Minibinder design against Mortality factor 4-like protein 1

The target is Mortality factor 4-like protein 1.

Target sequence: MNRVDVKVKIHEELKPWLVDDWDLITRQKQLFYLPAKKNVDSILEDNANYKNSQGNIDNKEFAINEVVAGIKEYFNVMLGTQLLYKFERQQYAEILADHPDVPRSQVYGAPHLLRLFVRIGAMLAYTPLDEKSLALLLNYLHDFLKYLAKNSAIQRL

Starting binder sequence: MKTPSEKLKEAIESTDDPEVKHALADAFLIYILLKSLAKGGDKEKVKKAFNKFKKKIKKFAKKFSKKNPFFKKIFEALIEEFEEEILEDQ

In silico complex, binder last:
């Protein structure tokens, strides 16, 4: 699998959800309820705990806790500049005013985390990983996307 | 005393330039992915991948040093720390 195929594959997995997300926010003008009942920190922690408790993760292949911590930090950098539609920007400003000391990963939930995965897919296209390592990471990301899709029920205002 | 991750987080927080923040954040995530694979993976392939990553980071360092020479120093320090952590068994 080449790097262009990886980007396309991740985008195709997300595309149905991305279309629904776009329609909800931009056409129907509906916002997610914030703070999320299950925030990004909790989602990432639960996924890491689940993967670690399976006892089937080969220690020589993947450090799940480090990847999860990296995704959390990446989310906190990207949210305000890359992951919001225009209609969401006023809500974002209100959240910063109401929760000035709270990391955004503790306020936002699965819908915004799914948007981050589009950027992760694009970034993987230029990573220096070999094909075998990329396949392992892609497997993890696909499992995580399935988890998010099942648990990303839209919380409408 | 400070880890490469801690130094990178400080650098991200020290700038208001979105382009620099995004480049630093991308570099951080790539570093984490390489580190996570080095412990169980083929070290020769990880070393080869890290050398390609080094080239990309040096290009960012040159680009952003025109705005602020401090960023070149940060990027070069990160490369040295990443190399020590990725290529040495811990």
């Amino acid at each position: 699998m080449n790097r262009v195929d990886v980007k396309v594959k991740i985008h195709e997995e997300l595309k149905p959800w991305l279309v629904d997300d776009w329609d909800l926010i931009t056409r129907q003008k509906q916002l997610f309820y914030l703070p999320a009942k299950k925030n990004v920190d909790s989602i990432l922690e639960d996924n890491a705990n689940y993967k670690n408790s399976q006892g089937n993760i080969d220690n020589k292949e993947f450090a799940i806790n480090e990847v999860v911590a990296g995704i959390k930090e990446y989310f906190n950098v990207m949210l305000g500049t890359q992951l919001l539609y225009k209609f969401e920007r006023q809500q974002y400003a209100e959240i910063l005013a109401d929760h000035p000391d709270v990391p955004r990963s503790q306020v936002y939930g699965a819908p915004h985390l799914l948007r981050l995965f589009v950027r992760i897919g694009a970034m993987l296209a230029y990573t220096p990983l070999d094909e075998k390592s990329l396949a392992l990471l892609l497997n993890y990301l696909h499992d995580f996307l399935k988890y998010l899709a099942k648990n990303s029920a839209i919380q409408r205002l | 005393m400070k880890t490469p991750s801690e130094k990178l987080k400080e650098a991200i927080e020290s700038t208001d330039d979105p382009e620099v923040k995004h480049a630093l954040a991308d570099a951080f995530l790539i570093y984490i992915l390489l580190k996570s694979l080095a412990k169980g993976g083929d070290k020769e392939k990880v070393k080869k991948a890290f050398n390609k990553f080094k080239k990309k980071i040096k290009k960012f360092a040159k680009k952003f040093s025109k705005k602020n020479p401090f960023f070149k120093k940060i990027f070069e320090a990160l490369i040295e720390e990443f190399e020590e952590e990725i290529l040495e068994d811990q």

All structures and binding outcomes here are computed, not measured.

The first candidate carries F28→W/I32→P/L33→F, and its predicted binding deteriorates. In the starting binder these helix 2 residues meet the target's E73, E66 and G70, and V67 and L137, respectively. The variant cannot be placed reliably. Proline disrupts helical hydrogen bonding, making it a likely cause, though the larger rings may also fit poorly.

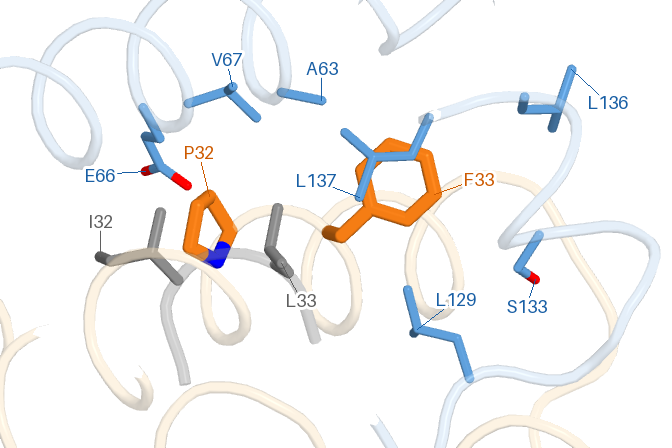
Binder edits L33→F/I32→P near target E66, V67 and L137, with old side chains gray, new ones orange and target residues blue. Dashes in these pictures mark polar contacts in a single prediction; some don't hold up in repeat predictions, and the text doesn't count them.

In silico, the I32→K variant's affinity improves over the starting design. Isoleucine offered only a nonpolar surface to the target's acidic E66. Lysine still lies against target G70 and adds a salt bridge to E66, which probably explains the gain. Binder S36 also gains a backbone hydrogen bond with target A63. The edit is carried forward.

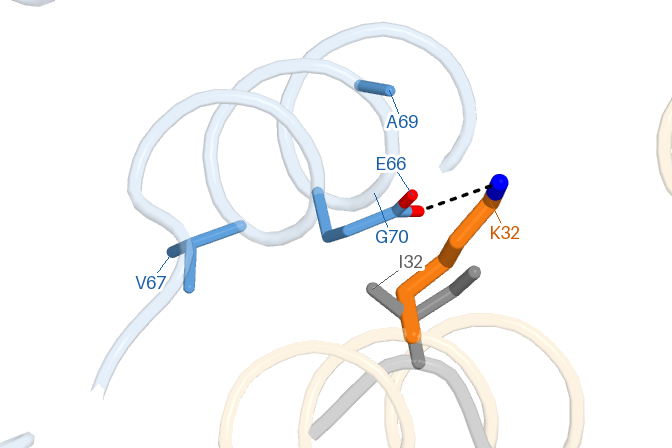
Binder edit I32→K beside target E66 and G70.

With K9→E/D26→G/F53→L, the binder is expected to bind far less tightly, and no dependable complex emerges. Glycine removes D26's hydrogen bond to target Y74 and salt bridge to target R119. Glutamate puts a negative charge where K9 met the target's E73. F53, in helix 3, only grazed target P128 but may support the binder's fold.

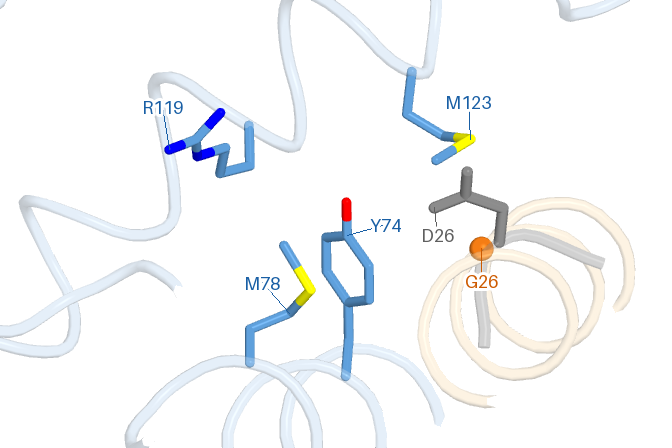
Binder position 26, edited D26→G, with target Y74, M78, R119 and M123.

Modelled binding after I12→V/A25→Q deteriorates sharply. I12, in helix 1, rested on target V77, and A25 sat against target Y74 and V77. The variant's position is uncertain, but glutamine may be too long and polar for the alanine's space, while valine may fall short of V77.

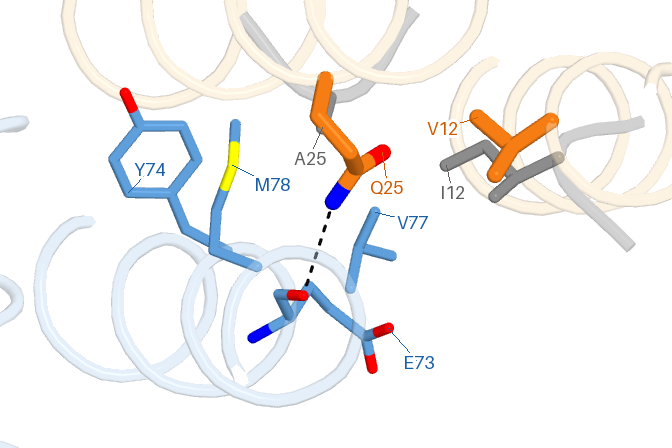
Binder edits A25→Q/I12→V near target Y74 and V77.

The D26→F/F28→Y variant's computed affinity declines relative to the best design so far. F26 touches target M123 but gives up the aspartate's bonds to target Y74 and R119. Y28 keeps target E73 and also reaches G70, while binder I12 loses target V77. The added nonpolar contact apparently does not make up for what is lost.

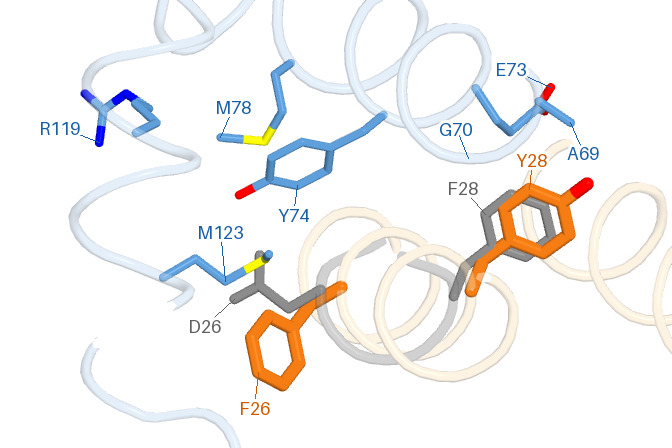
Binder edits D26→F/F28→Y with target G70, E73, Y74, R119 and M123.

With K9→R/L29→H, predicted binding is much weaker, and the model finds no convincing placement. Arginine preserves the charge at position 9. Histidine puts a polar ring where L29 nestled among the target's G70, Y74 and M123, so it is the likelier culprit.

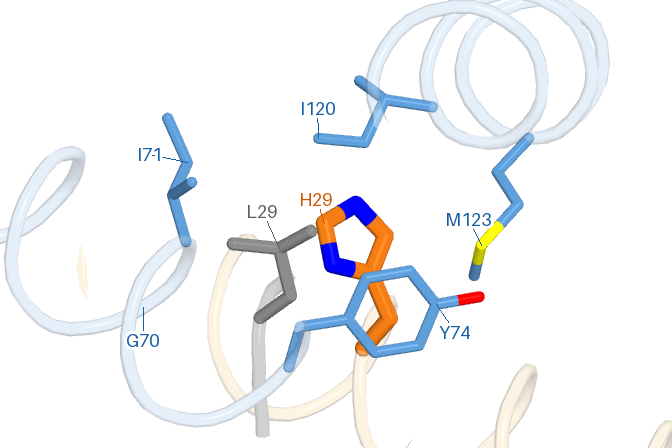
Binder edit L29→H among target G70, I71, Y74, I120 and M123.

Predicted binding after L29→V/K52→M deteriorates greatly. V29 still meets target G70, Y74 and M123, and M52 meets target P128 as lysine did. However, binder I30 loses target M123 and T127. The shorter valine may fill the site poorly and unsettle its neighbour, although the lost charge at position 52 could also matter.

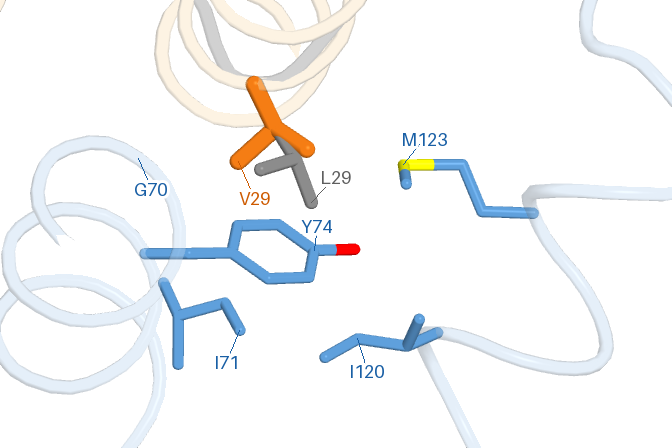
Binder edit L29→V facing target G70, Y74 and M123.

In silico, the L29→I/K45→Y variant's affinity falls below that of the best design so far. I29 keeps leucine's partners and adds target I71. Y45 lies against target D130, removing a positive charge near target K132. These contacts look harmless and do not explain the decline. Isoleucine, like valine, branches close to the backbone and may suit this helical site less well than leucine.

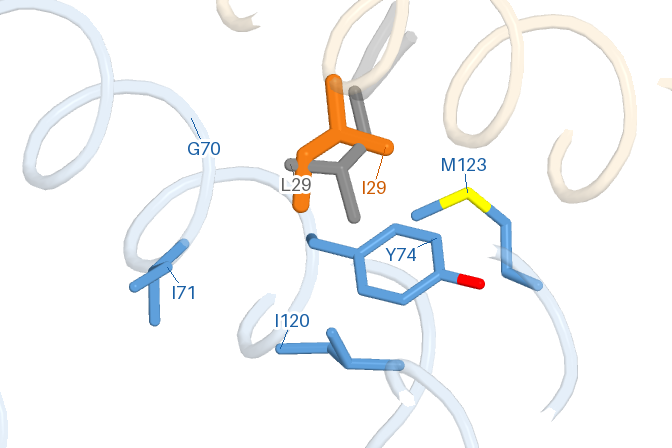
Binder edit L29→I with target G70, I71, Y74 and M123.

With K39→Q, the binder is expected to bind about as tightly. Both side chains touch target A63, and binder K45 regains contact with target D130. The charge at position 39 seems dispensable here. The edit is not kept.

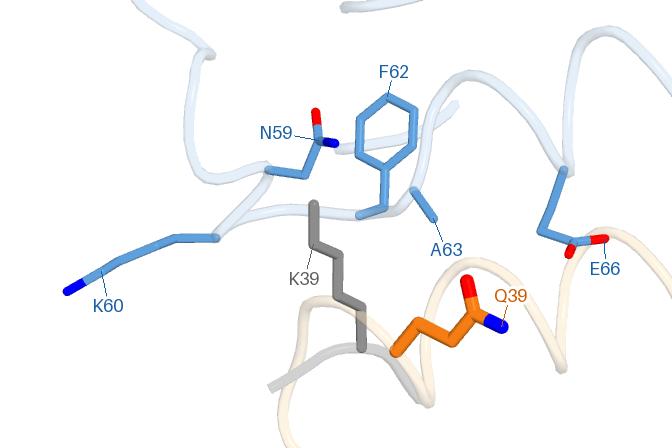
Binder edit K39→Q near target F62, A63 and E66.

Computed binding after I12→L/L34→M/G40→A improves. L12 retains target V77. Where L34 only brushed target L129, the longer, flexible methionine rests against both P128 and L129. Position 40 trades a glancing contact with target K60 for one with A63, and alanine generally stabilizes a helix better than glycine. Better loop coverage and a steadier helix are both plausible contributors. All three edits are carried forward.

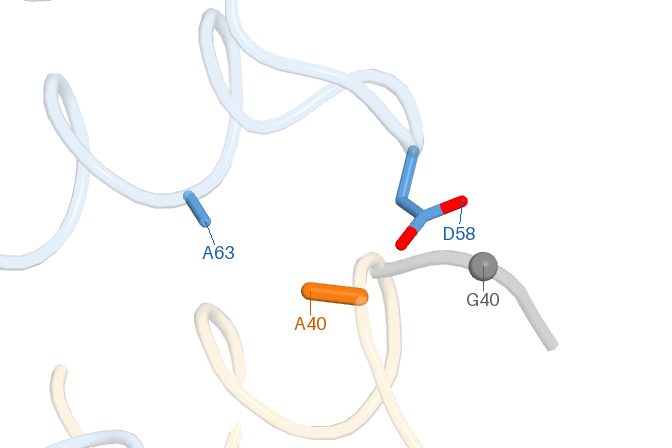
Binder edit G40→A near target D58 and A63, with the old binder superimposed on the new pose.

The D26→S/K32→L/L33→F variant's predicted affinity drops far below that of the best design so far, with no trustworthy bound structure. The edits remove the charges that paired with target R119 and E66, and put a rigid ring where leucine fitted against target V67 and L137. Any of these could be costly.

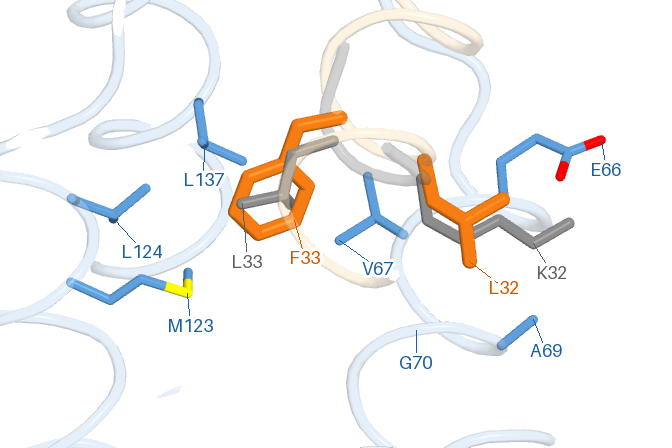
Binder edits L33→F/K32→L near target E66, V67, G70 and L137.

With K39→F, the binder is expected to bind less tightly. In the current model K39 forms a salt bridge with target E66, whereas phenylalanine leans on target F62. Since uncharged glutamine was tolerated earlier, the trouble may be the bulky, nonpolar ring rather than the lost charge alone.

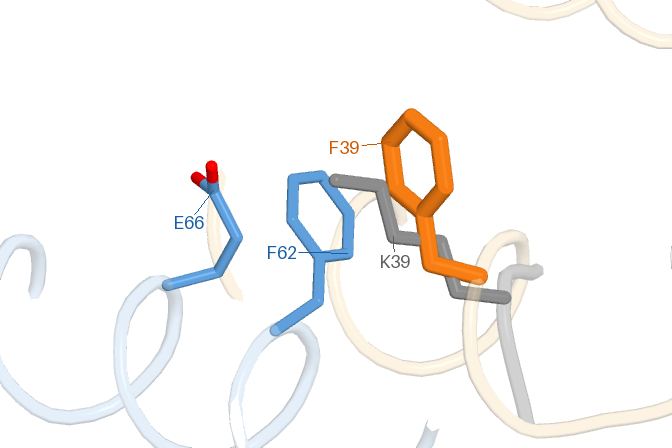
Binder edit K39→F beside target F62 and E66.

Modelled binding after A49→Q/K56→Q improves. Both positions lie in helix 3. A49 touched target L129, and Q49 extends to P128 as well. K56 made only marginal contact with target Y126, while Q56 hydrogen-bonds to its backbone. Glutamine's reach and neutral amide seem to suit this stretch of the target, though the edits' shares cannot be separated. Both are carried forward.

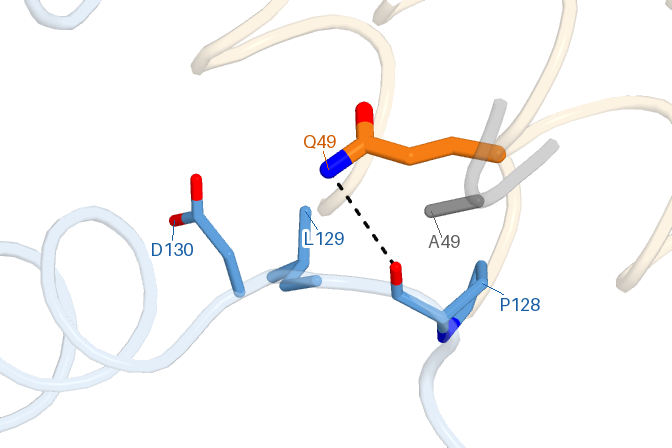
Binder edit A49→Q next to target P128, L129 and D130.

In silico, the A40→G/Q49→R variant's affinity declines steeply, and its placement is unreliable. Glycine removes the methyl group that now meets target E61, and arginine brings bulk and charge against target P128 and L129. Earlier designs docked with G40, which casts more suspicion on the arginine.

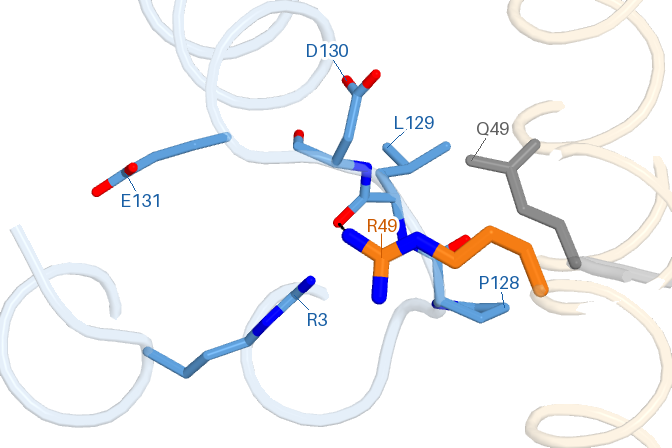
Binder edit Q49→R with target R3 and P128 through E131.

With L33→R/K52→Q, the binder is expected to bind much less tightly, and no credible complex is found. Arginine would bury a charge against the target's nonpolar V67 and L137. That is probably more damaging than changing the side chain resting on target P128.

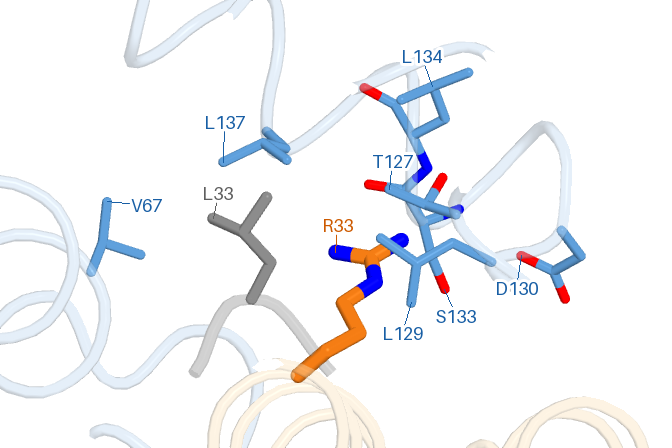
Binder edit L33→R near target V67, L129 and L137, with the variant superimposed on the earlier design's pose.

Predicted binding after L12→I/L33→A deteriorates. I12 still meets target V77, but A33 hardly reaches target V67, L129 and L137, probably leaving a gap that leucine filled. Binder Q49 gains a hydrogen bond to target D130 as binder K45 loses its contact there, without rescuing the candidate.

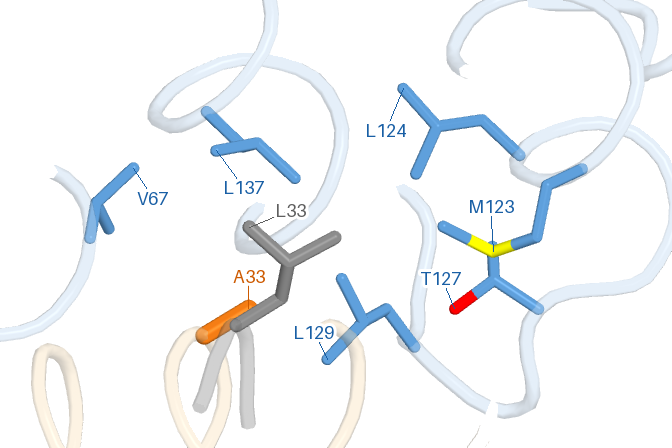
Binder edit L33→A facing target V67, L129 and L137.

The K35→R variant's computed affinity declines relative to the best design so far. Arginine keeps both the contact and the salt bridge with target E66, so the local contacts offer no explanation. Farther away, binder M34 loses target P128, which may reflect a small shift in how the helix sits.

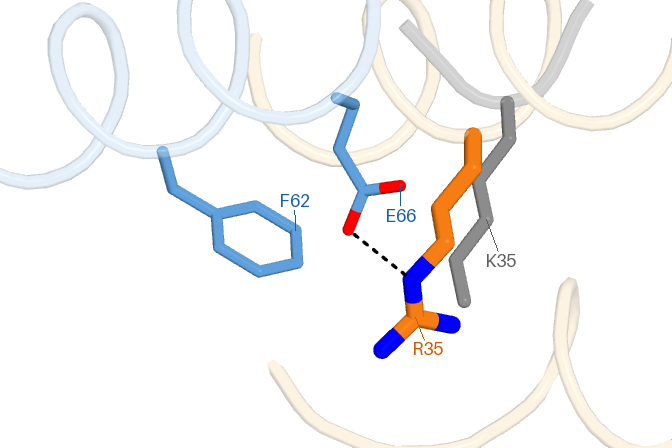
Binder edit K35→R near target F62 and E66.

With F28→I/A40→E, the binder is expected to bind far less tightly. The F28 ring covered target G70 and E73, whereas isoleucine only skims E73. A40 touched target E61, but glutamate finds no stable partner and may be repelled by that acidic residue. Binder K35 also loses its close fit against target E66.

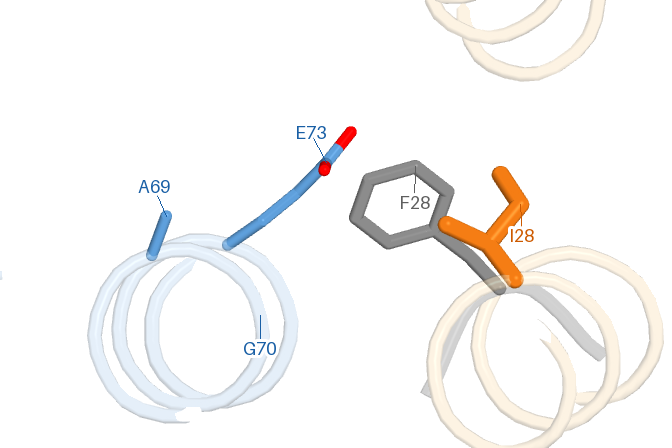
Binder edit F28→I beside target A69, G70 and E73.

The best design overall carries I12→L/I32→K/L34→M/G40→A/A49→Q/K56→Q. It is predicted to bind far better than the starting design, and its interface is modelled with confidence.

Final binder sequence: MKTPSEKLKEALESTDDPEVKHALADAFLIYKLMKSLAKAGDKEKVKKQFNKFKKQIKKFAKKFSKKNPFFKKIFEALIEEFEEEILEDQ

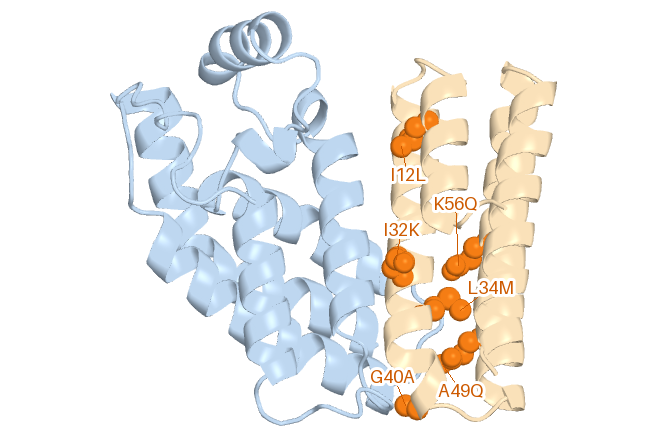
The final complex, with the target pale blue, the binder pale orange and side chains that differ from the start as orange spheres.

The predictions favor a binder whose helix 2 presents a closely fitted nonpolar face. A25 sits against target Y74 and V77, F28 covers G70 and E73, L29 lies among G70, I71, Y74 and M123, and L33 meets V67 and L137. Every candidate that changed one of these binder residues was predicted to do worse, although each carried other edits too. From helix 1, L12 adds contact with target V77.

Around that face, the predictions favor matched polar partners: aspartate at binder position 26 for target Y74 and R119, and lysines at 32 and 35 for target E66. Binder H22 hydrogen-bonds to target T81 and binder K45 pairs with target D130, though neither was tested alone. Along the target's Y126 to L129 stretch, the favored combination is methionine at 34 and glutamines at 49 and 56. Alanine suits position 40, and position 39 accepts lysine or glutamine.

The predictions argue against proline in helix 2, polar or charged side chains in the nonpolar face, shrinking or enlarging its leucines, and removing D26. They also disfavor phenylalanine at 39, glutamate at 40 and arginine at 35 or 49. Even a conservative edit that keeps its own contacts can weaken predicted binding.